# Reading a nanobody interface with an acyl carrier protein

The target, an acyl carrier protein from Myxococcia: MGSQGPDIDRTAFTEPISTERGTAMIARDELLNTFRRIASEVAEKEIPLPTETTPISDLGIDSLGMLEIVGSMEREFQIQIPDDQLVGISTVAQLVDLVQKRTDKVA

The starting binder, a nanobody: QVQLQESGGGLVQAGGSLRLSCAASGRTALINVMGWFRQAPGKEREFVATISRDGGSTYYTDSVKGRFTISRDNAKNTVYLQMNSLKPDDTAVYYCAARLAFDDDRLTESNAAYWGQGTQVTVSS

Folding the sequences together gives this model.
Amino acid sequence: MGSQGPDIDRTAFTEPISTERGTAMIARDELLNTFRRIASEVAEKEIPLPTETTPISDLGIDSLGMLEIVGSMEREFQIQIPDDQLVGISTVAQLVDLVQKRTDKVA
Amino acid sequence: QVQLQESGGGLVQAGGSLRLSCAASGRTALINVMGWFRQAPGKEREFVATISRDGGSTYYTDSVKGRFTISRDNAKNTVYLQMNSLKPDDTAVYYCAARLAFDDDRLTESNAAYWGQGTQVTVSS
Repeated sequence: MGSQGPDIDRTAFTEPISTERGTAMIARDELLNTFRRIASEVAEKEIPLPTETTPISDLGIDSLGMLEIVGSMEREFQIQIPDDQLVGISTVAQLVDLVQKRTDKVA
Repeated sequence: QVQLQESGGGLVQAGGSLRLSCAASGRTALINVMGWFRQAPGKEREFVATISRDGGSTYYTDSVKGRFTISRDNAKNTVYLQMNSLKPDDTAVYYCAARLAFDDDRLTESNAAYWGQGTQVTVSS
């Protein structure tokens, strides 16, 4: 017989959601703009905002340039991406998804 | 931040065998496809063989098929090239190369991120 407890205050959530993940989540547009800025620096030319499915190599960025971009994004967003999770990352979408996951887990 | 070091080169008679090794060190989790290229005197560096990250797919240039076998031991971060039935035309500096984890199925000279210093193979007649 669970006695009906006192009224549950619906406004008393167990965590203040608005100040953690929700506000710490990086908007995808911000990630894309950061990618474009860093990629332009690595490629030493202006990179337009690409179609997300475009292979990063089509932007004139080789594998070492990719590694530089990854490192710069890690520093920018204060995350670490384990090396083995970079396997098979070749498009802007894949990289941005991975960065977003790492910022979500940190928060 | 990956280093590749070849070994196993040398002088051998035609019809003989050599096994080349390429040990990878550093951030080896970044390595995907590995392979071998060679450069004969006065010639462009040419593709010899590649092996996928898991070892399940191999590919060879036509002139070495049936004679050369590429393999890898990921626990040792080492790739091997077993070279049998060697011919004088196989004389070259053999280079180990590696592609990073970021793209394509195939290792090419243009997409290789890291190269070894090379090991000389000389096949005398």

The site spans the target's helical residues around S63–L67 and D83–L86, along with neighboring loops, including the one that carries V87. The nanobody approaches S63, L64, M66, L67, L86 and V87 with CDR3, meets L67, D83 and L86 with CDR1, and touches V87 with CDR2. Residues are numbered sequentially along each chain, not by an antibody scheme.

All structures and binding changes here are computational predictions, not experimental observations. Each round mutates the binder and compares it with the reference, the best design up to that point.

## Round 1: L30Y

L30 in CDR1 rests against target L67, D83 and L86. Is the target predicted to be bound less tightly after L30Y?

Yes, much less tightly, and the reference stays. The model cannot place this variant reliably. Tyrosine's ring is probably too bulky for a spot between two target leucines.

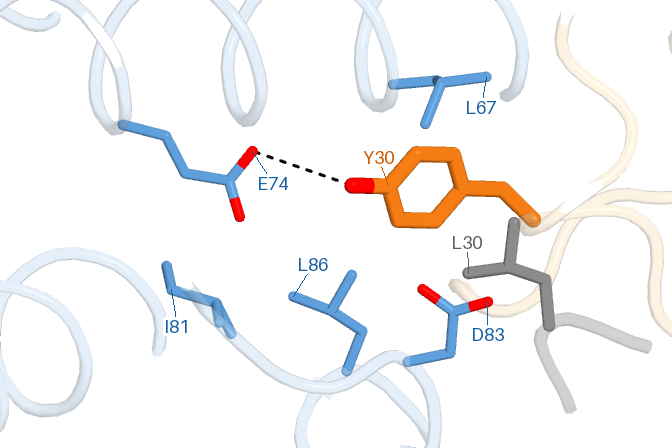
L30Y near target L67, D83 and L86, with the old side chain gray, the new one orange and target residues blue. Throughout, dashed lines are the polar contacts of just the one model drawn; the text goes by what most predictions agree on, which may be fewer bonds.

## Round 2: L100S

L100 in CDR3 lies against target S63. Is predicted binding worse or better with L100S?

Far worse, so the mutation is dropped. No dependable binding arrangement emerges. Although S63 is polar, this position seems to need more hydrophobic surface than serine offers.

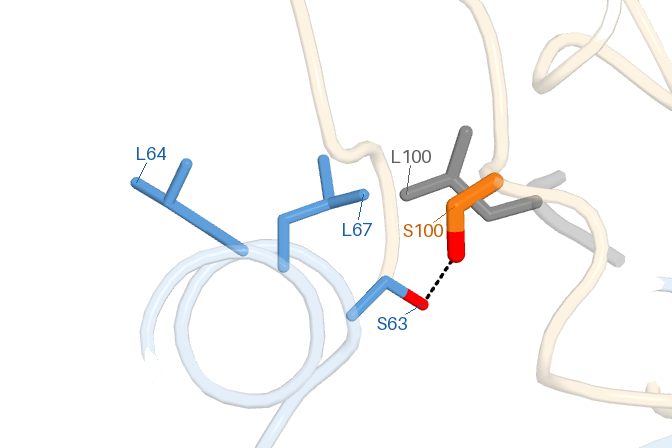
L100S near target S63, L64 and L67.

## Round 3: L30I

L30 touches target L67, D83 and L86. Does L30I reduce the binder's predicted affinity?

No, it leaves it about the same, and the reference is unchanged. I30 keeps the same partners, while binder A101 picks up target L86. An aliphatic side chain of leucine's size appears to suffice, wherever it branches.

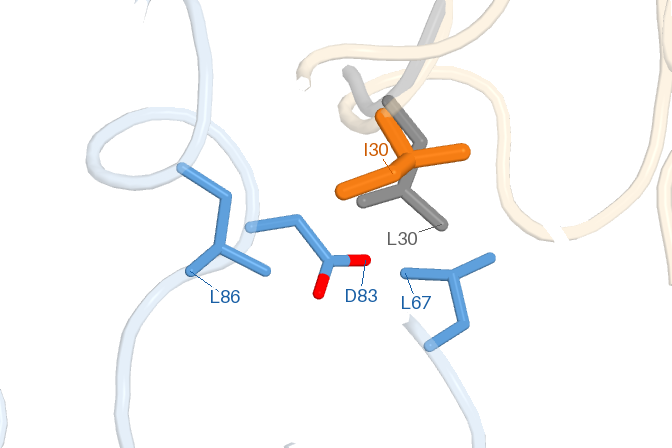
L30I near target L67, D83 and L86.

## Round 4: L100I

L100 leans on target S63. After L100I, does predicted binding go down?

No, it goes up, and this becomes the reference. I100 reaches target L67 as well as S63. Binder A101 also gains target L86, and binder F102 gains target V70. Branching closer to the backbone may seat the loop better on this hydrophobic patch.

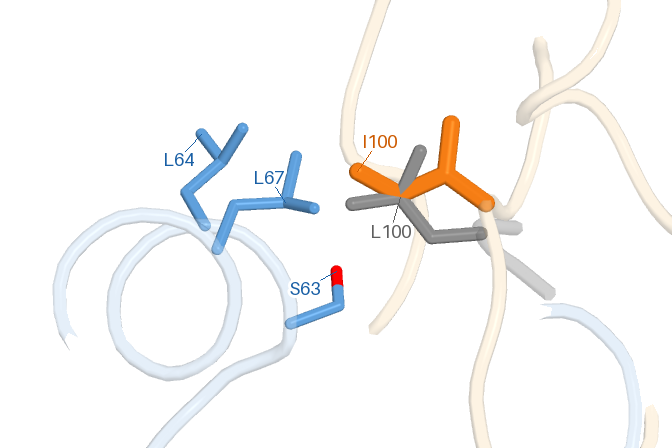
L100I near target S63, L64 and L67.

## Round 5: D103W

D103 in CDR3 only grazes target I89. Will the modelled complex hold less tightly after D103W?

Yes, much less tightly, and D103 stays. W103 spreads over target I56, S57, D62, M66 and S90, so the contacts do not explain the loss. Perhaps the large ring strains the loop or shields polar groups from water.

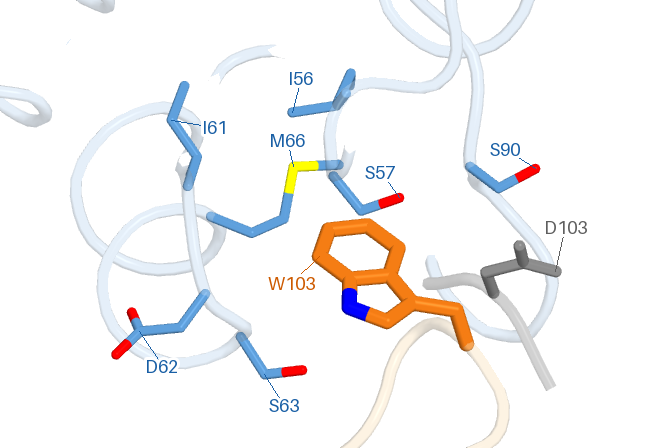
D103W near target I56, S57, D62, M66 and S90.

## Round 6: A113F

A113 in CDR3 touches target L64. Is computed binding worse or better with A113F?

Worse, and the mutation is not kept. F113 contacts target S63 and L64, and binder N32 gains target V87, but binder Y114 loses L64. The ring may simply displace its neighbor while offering the S63 hydroxyl no good partner.

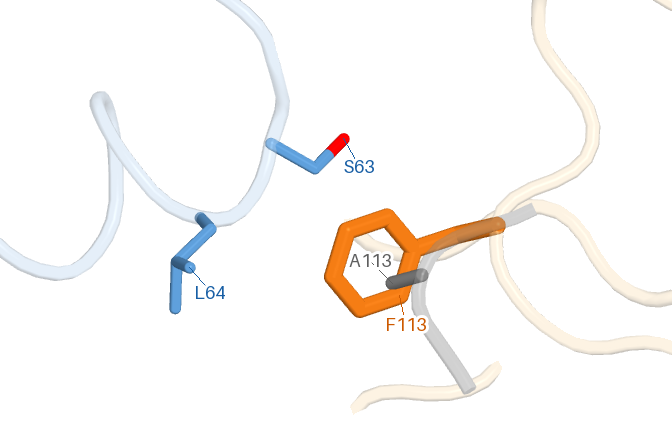
A113F near target S63 and L64.

## Round 7: A101I+Y114R

In CDR3, A101 touches target L86 and Y114 touches target L64. Does A101I+Y114R reduce predicted affinity?

No, it raises it, and both mutations enter the reference. I101 nestles against target M66, L67 and L86 and makes a backbone-to-backbone hydrogen bond with G88, while R114 only brushes L64.

Elsewhere, binder N32 meets target V87, F102 trades target V70 for D62, and the I100 backbone hydrogen-bonds to target S63. Binder A113 loses its packing with L64. Filling a hydrophobic hollow is a plausible reason for the gain, but neither mutation is tested alone.

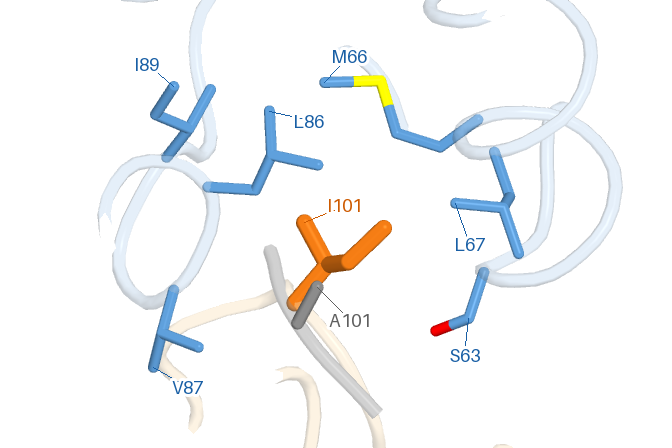
A101I near target M66, L67, L86 and V87.

## Round 8: R27H+L30W

In CDR1, R27 forms a salt bridge with target D83, and L30 contacts target L67, D83 and L86. After R27H+L30W, does predicted binding fall?

Yes, steeply, and neither is kept. The variant's placement is uncertain. Histidine is shorter than arginine and mostly uncharged, and tryptophan is even larger than the tyrosine of round 1, so either could be responsible.

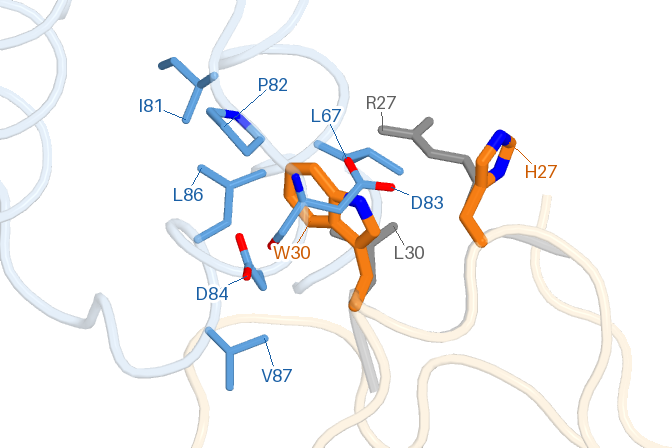
R27H+L30W laid onto the reference's pose, near target L67, D83 and L86.

## Round 9: F102I

F102 in CDR3 covers target I56, D62, S63 and M66. Is the target expected to be held less tightly after F102I?

Yes, less tightly, so F102 stays. I102 keeps the other partners but misses I56, and binder I101 loses target L86. A new backbone hydrogen bond between binder D103 and target I89 does not compensate. The ring's reach probably matters.

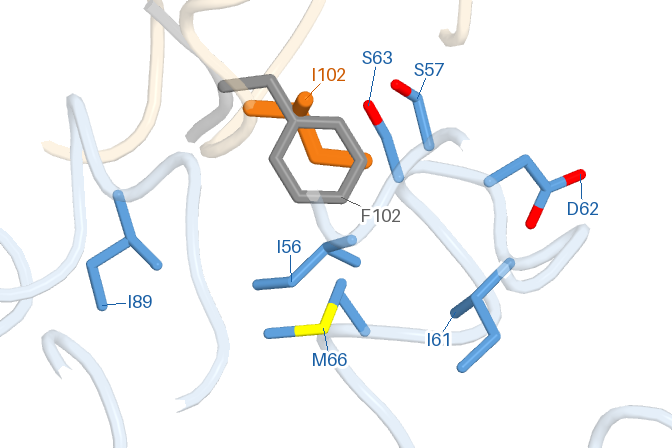
F102I near target I56, D62, S63 and M66.

## Round 10: I101L

I101 contacts target M66, L67 and L86, with a backbone hydrogen bond to G88. Is predicted binding worse or better with I101L?

Worse, and I101 remains. L101 keeps all these interactions and adds target S63, so the contacts give no explanation. Isoleucine's shape may fit the hollow or steady the loop better.

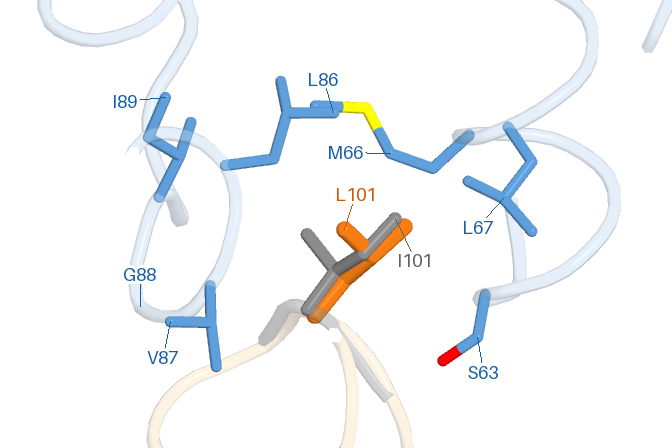
I101L near target S63, M66, L67, L86 and G88.

## Round 11: R27S+A29P

R27 pairs with the charge of target D83, and A29, also in CDR1, touches target D83 and D84. Does R27S+A29P reduce computed affinity?

Yes, greatly, and the pair is discarded. The model finds no trustworthy arrangement. Serine cannot form the salt bridge and proline may distort the loop, but their effects cannot be separated.

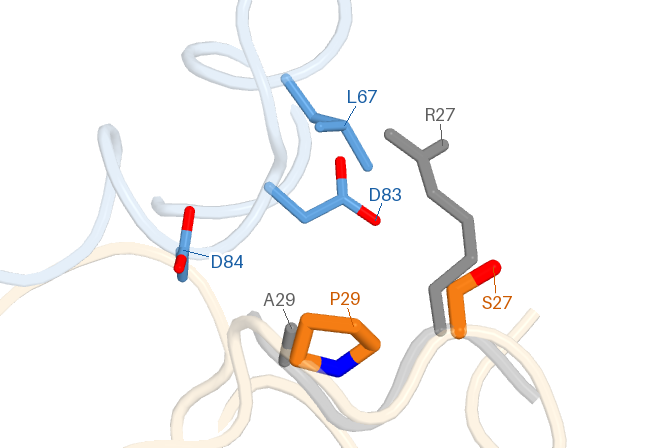
R27S+A29P laid onto the reference's pose, near target L67, D83 and D84.

## Round 12: L30Y+R53K

L30 sits against target L67, D83 and L86, while R53 in CDR2 touches target V87. After L30Y+R53K, does predicted binding go down?

Yes, a long way, and the reference holds. How this variant would dock is unclear. L30Y alone has a similar effect in round 1, so it could account for the loss, leaving lysine's effect unknown.

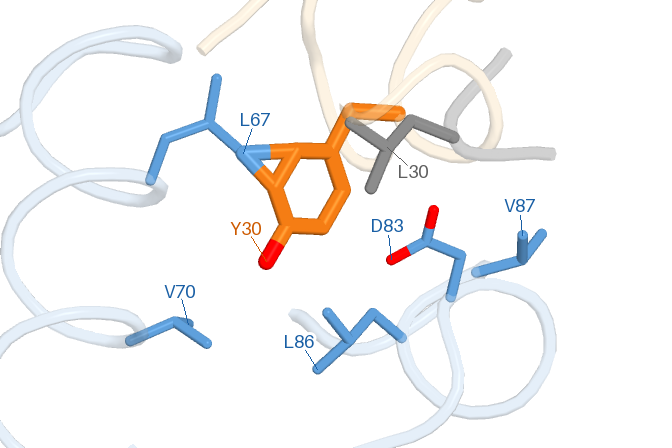
L30Y near target L67, V70, D83 and L86.

## Round 13: R99L+I101T

R99 in CDR3 skims target S63. I101 lies against target M66, L67 and L86 and hydrogen-bonds to G88. Is the target predicted to be bound less tightly after R99L+I101T?

Yes, much less tightly, and both are dropped. L99 makes no lasting contact. T101 touches L86 and hydrogen-bonds to its backbone, but loses M66, L67 and G88.

Binder F102 gains target L67, L86 and I89, while binder L30, N32 and I100 lose their respective links to target L86, V87 and the S63 hydrogen bond. Threonine may be too small and polar for the hollow, though R99L could also contribute.

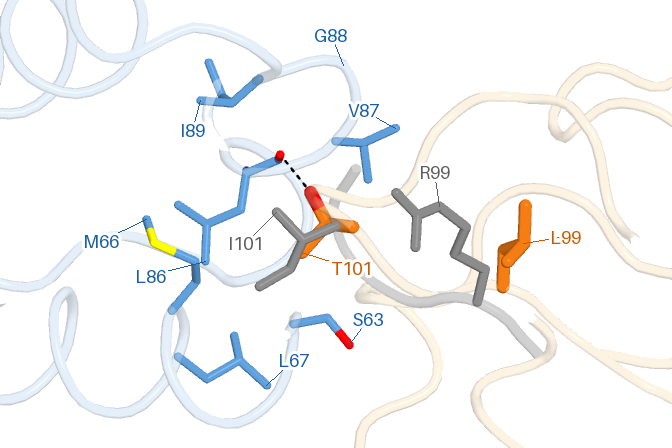
R99L+I101T near target S63, M66, L67, L86 and G88.

## Round 14: N32I+R99A

N32 in CDR1 touches target V87, and R99 lightly meets target S63. Is modelled binding worse or better with N32I+R99A?

Worse, so neither carries forward. Neither new residue keeps a stable contact. Binder I101 trades target M66 for V87, and L30 loses target L86. Binder D103 gains a hydrogen bond to target S63 as I100 loses its own. These shifts suggest that N32, R99 or both help position the loops.

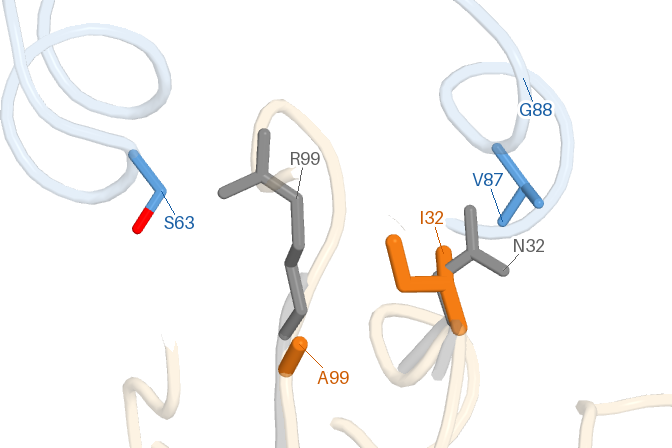
N32I+R99A near target S63, V87 and G88.

## Round 15: R114H

R114 has only a glancing contact with target L64. Does R114H reduce predicted affinity?

Yes, it does, and R114 stays. H114 brushes L64 just as lightly, so the contacts do not account for the change. Arginine's positive charge might help at a distance, since the target is acidic overall.

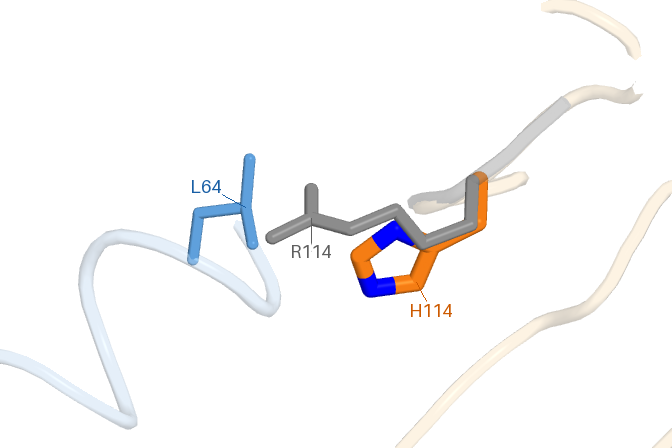
R114H near target L64.

## Round 16: R53V

R53 rests against target V87. After R53V, does computed binding go down?

Yes, it goes down, and R53 is retained. V53 has no consistent contact with the target. Valine is hydrophobic but probably too short to reach V87, and it also removes a positive charge.

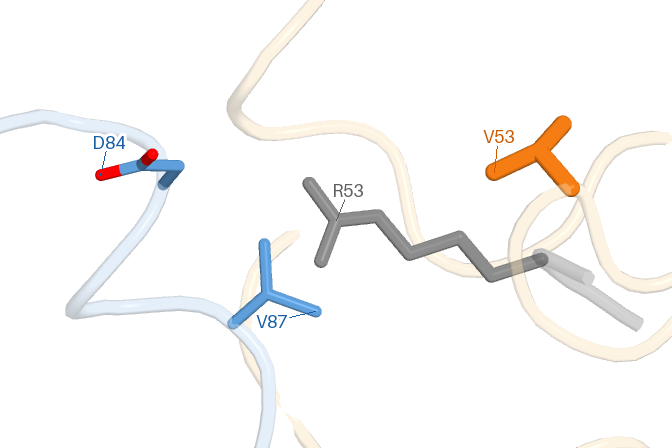
R53V near target D84 and V87.

## Round 17: I100L+I101V

I100 touches target S63 and L67, with a backbone hydrogen bond to S63. I101 contacts target M66, L67 and L86 and hydrogen-bonds to G88. Is the target expected to be bound less tightly after I100L+I101V?

Yes, less tightly, and both isoleucines stay. L100 merely grazes target S63, L64 and L67, V101 touches L86 and V87, and both hydrogen bonds disappear.

Binder F102 moves from target I56 toward L67, L86 and I89, while binder L30 loses L86 and N32 loses V87. Undoing round 4 probably costs something, and valine may underfill the hollow.

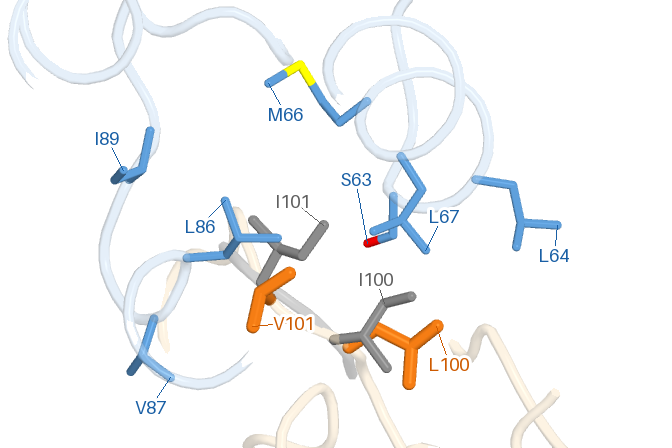
I100L+I101V near target S63, M66, L67, L86 and V87.

## Round 18: A113E

A113 sits at the fringe of target S63 and L64. Is predicted binding worse or better with A113E?

Better, and this becomes the reference. E113 lies against target S63 and hydrogen-bonds to both its side chain and its backbone. Binder I100 gives up its hydrogen bond to S63, and I101 loses target L86. The carboxylate probably serves this serine as neither alanine nor phenylalanine can.

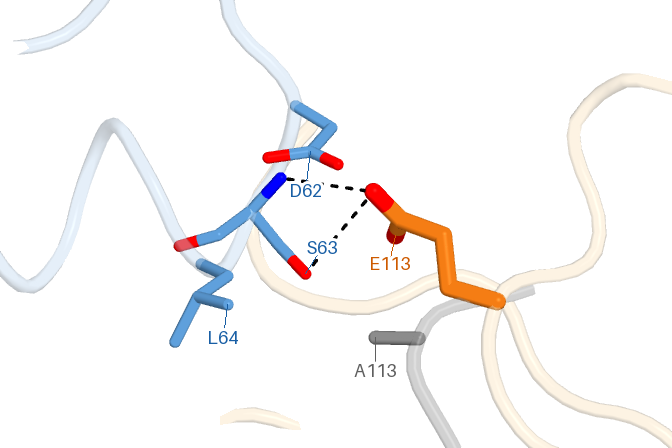
A113E near target D62, S63 and L64.

## Round 19: N32F+I101F

N32 touches target V87. I101 now contacts target S63, M66 and L67 and keeps its backbone hydrogen bond with G88. Does N32F+I101F reduce predicted affinity?

Yes, sharply, and the reference stands. F32 meets target V87 and G88, while F101 contacts M66, L67 and L86 and preserves the G88 bond. Binder I100 regains its hydrogen bond to target S63, but E113 loses its bond to the S63 backbone. One or both rings may crowd the interface, though the contacts do not settle this.

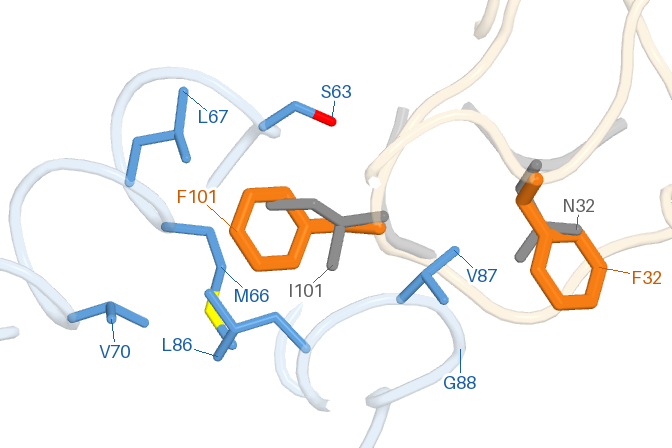
N32F+I101F near target M66, L67, L86, V87 and G88.

## The resulting design

The best design comes from round 18 and carries L100I+A101I+A113E+Y114R. It is predicted to bind far better than the starting nanobody, and its interface is modelled with confidence.

Its sequence: QVQLQESGGGLVQAGGSLRLSCAASGRTALINVMGWFRQAPGKEREFVATISRDGGSTYYTDSVKGRFTISRDNAKNTVYLQMNSLKPDDTAVYYCAARIIFDDDRLTESNAERWGQGTQVTVSS

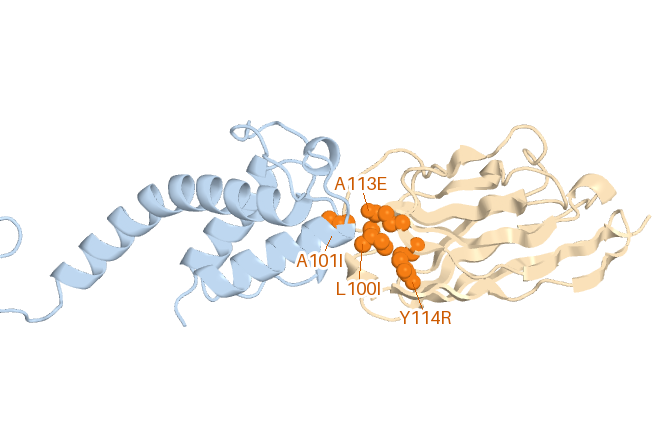
The final complex, with the target pale blue, the binder pale orange and side chains that differ from the start as orange spheres.

## What this target wants from a binder

The predictions favor a hydrophobic CDR3 core of specific shape. Isoleucine suits position 100, beside target S63, and position 101, against target M66 and L67, where the binder's backbone also pairs with G88. Phenylalanine at 102 reaches across to target I56. At the edge, glutamate at 113 supplies hydrogen bonds to target S63, and arginine is favored over histidine at 114 despite little direct contact.

In CDR1, the predictions favor leucine or isoleucine at 30, against target L67 and L86. Keeping the R27 salt bridge to target D83, along with A29, N32 and R99, looks prudent, although these residues are only changed in combinations. In CDR2, arginine at 53 reaches target V87 where valine does not.

The predictions argue against aromatic rings at binder positions 30, 103 and 113, paired rings at 32 and 101, and serine at 100. Extra contact alone does not improve computed binding here, and even exchanging leucine and isoleucine can matter in the CDR3 core.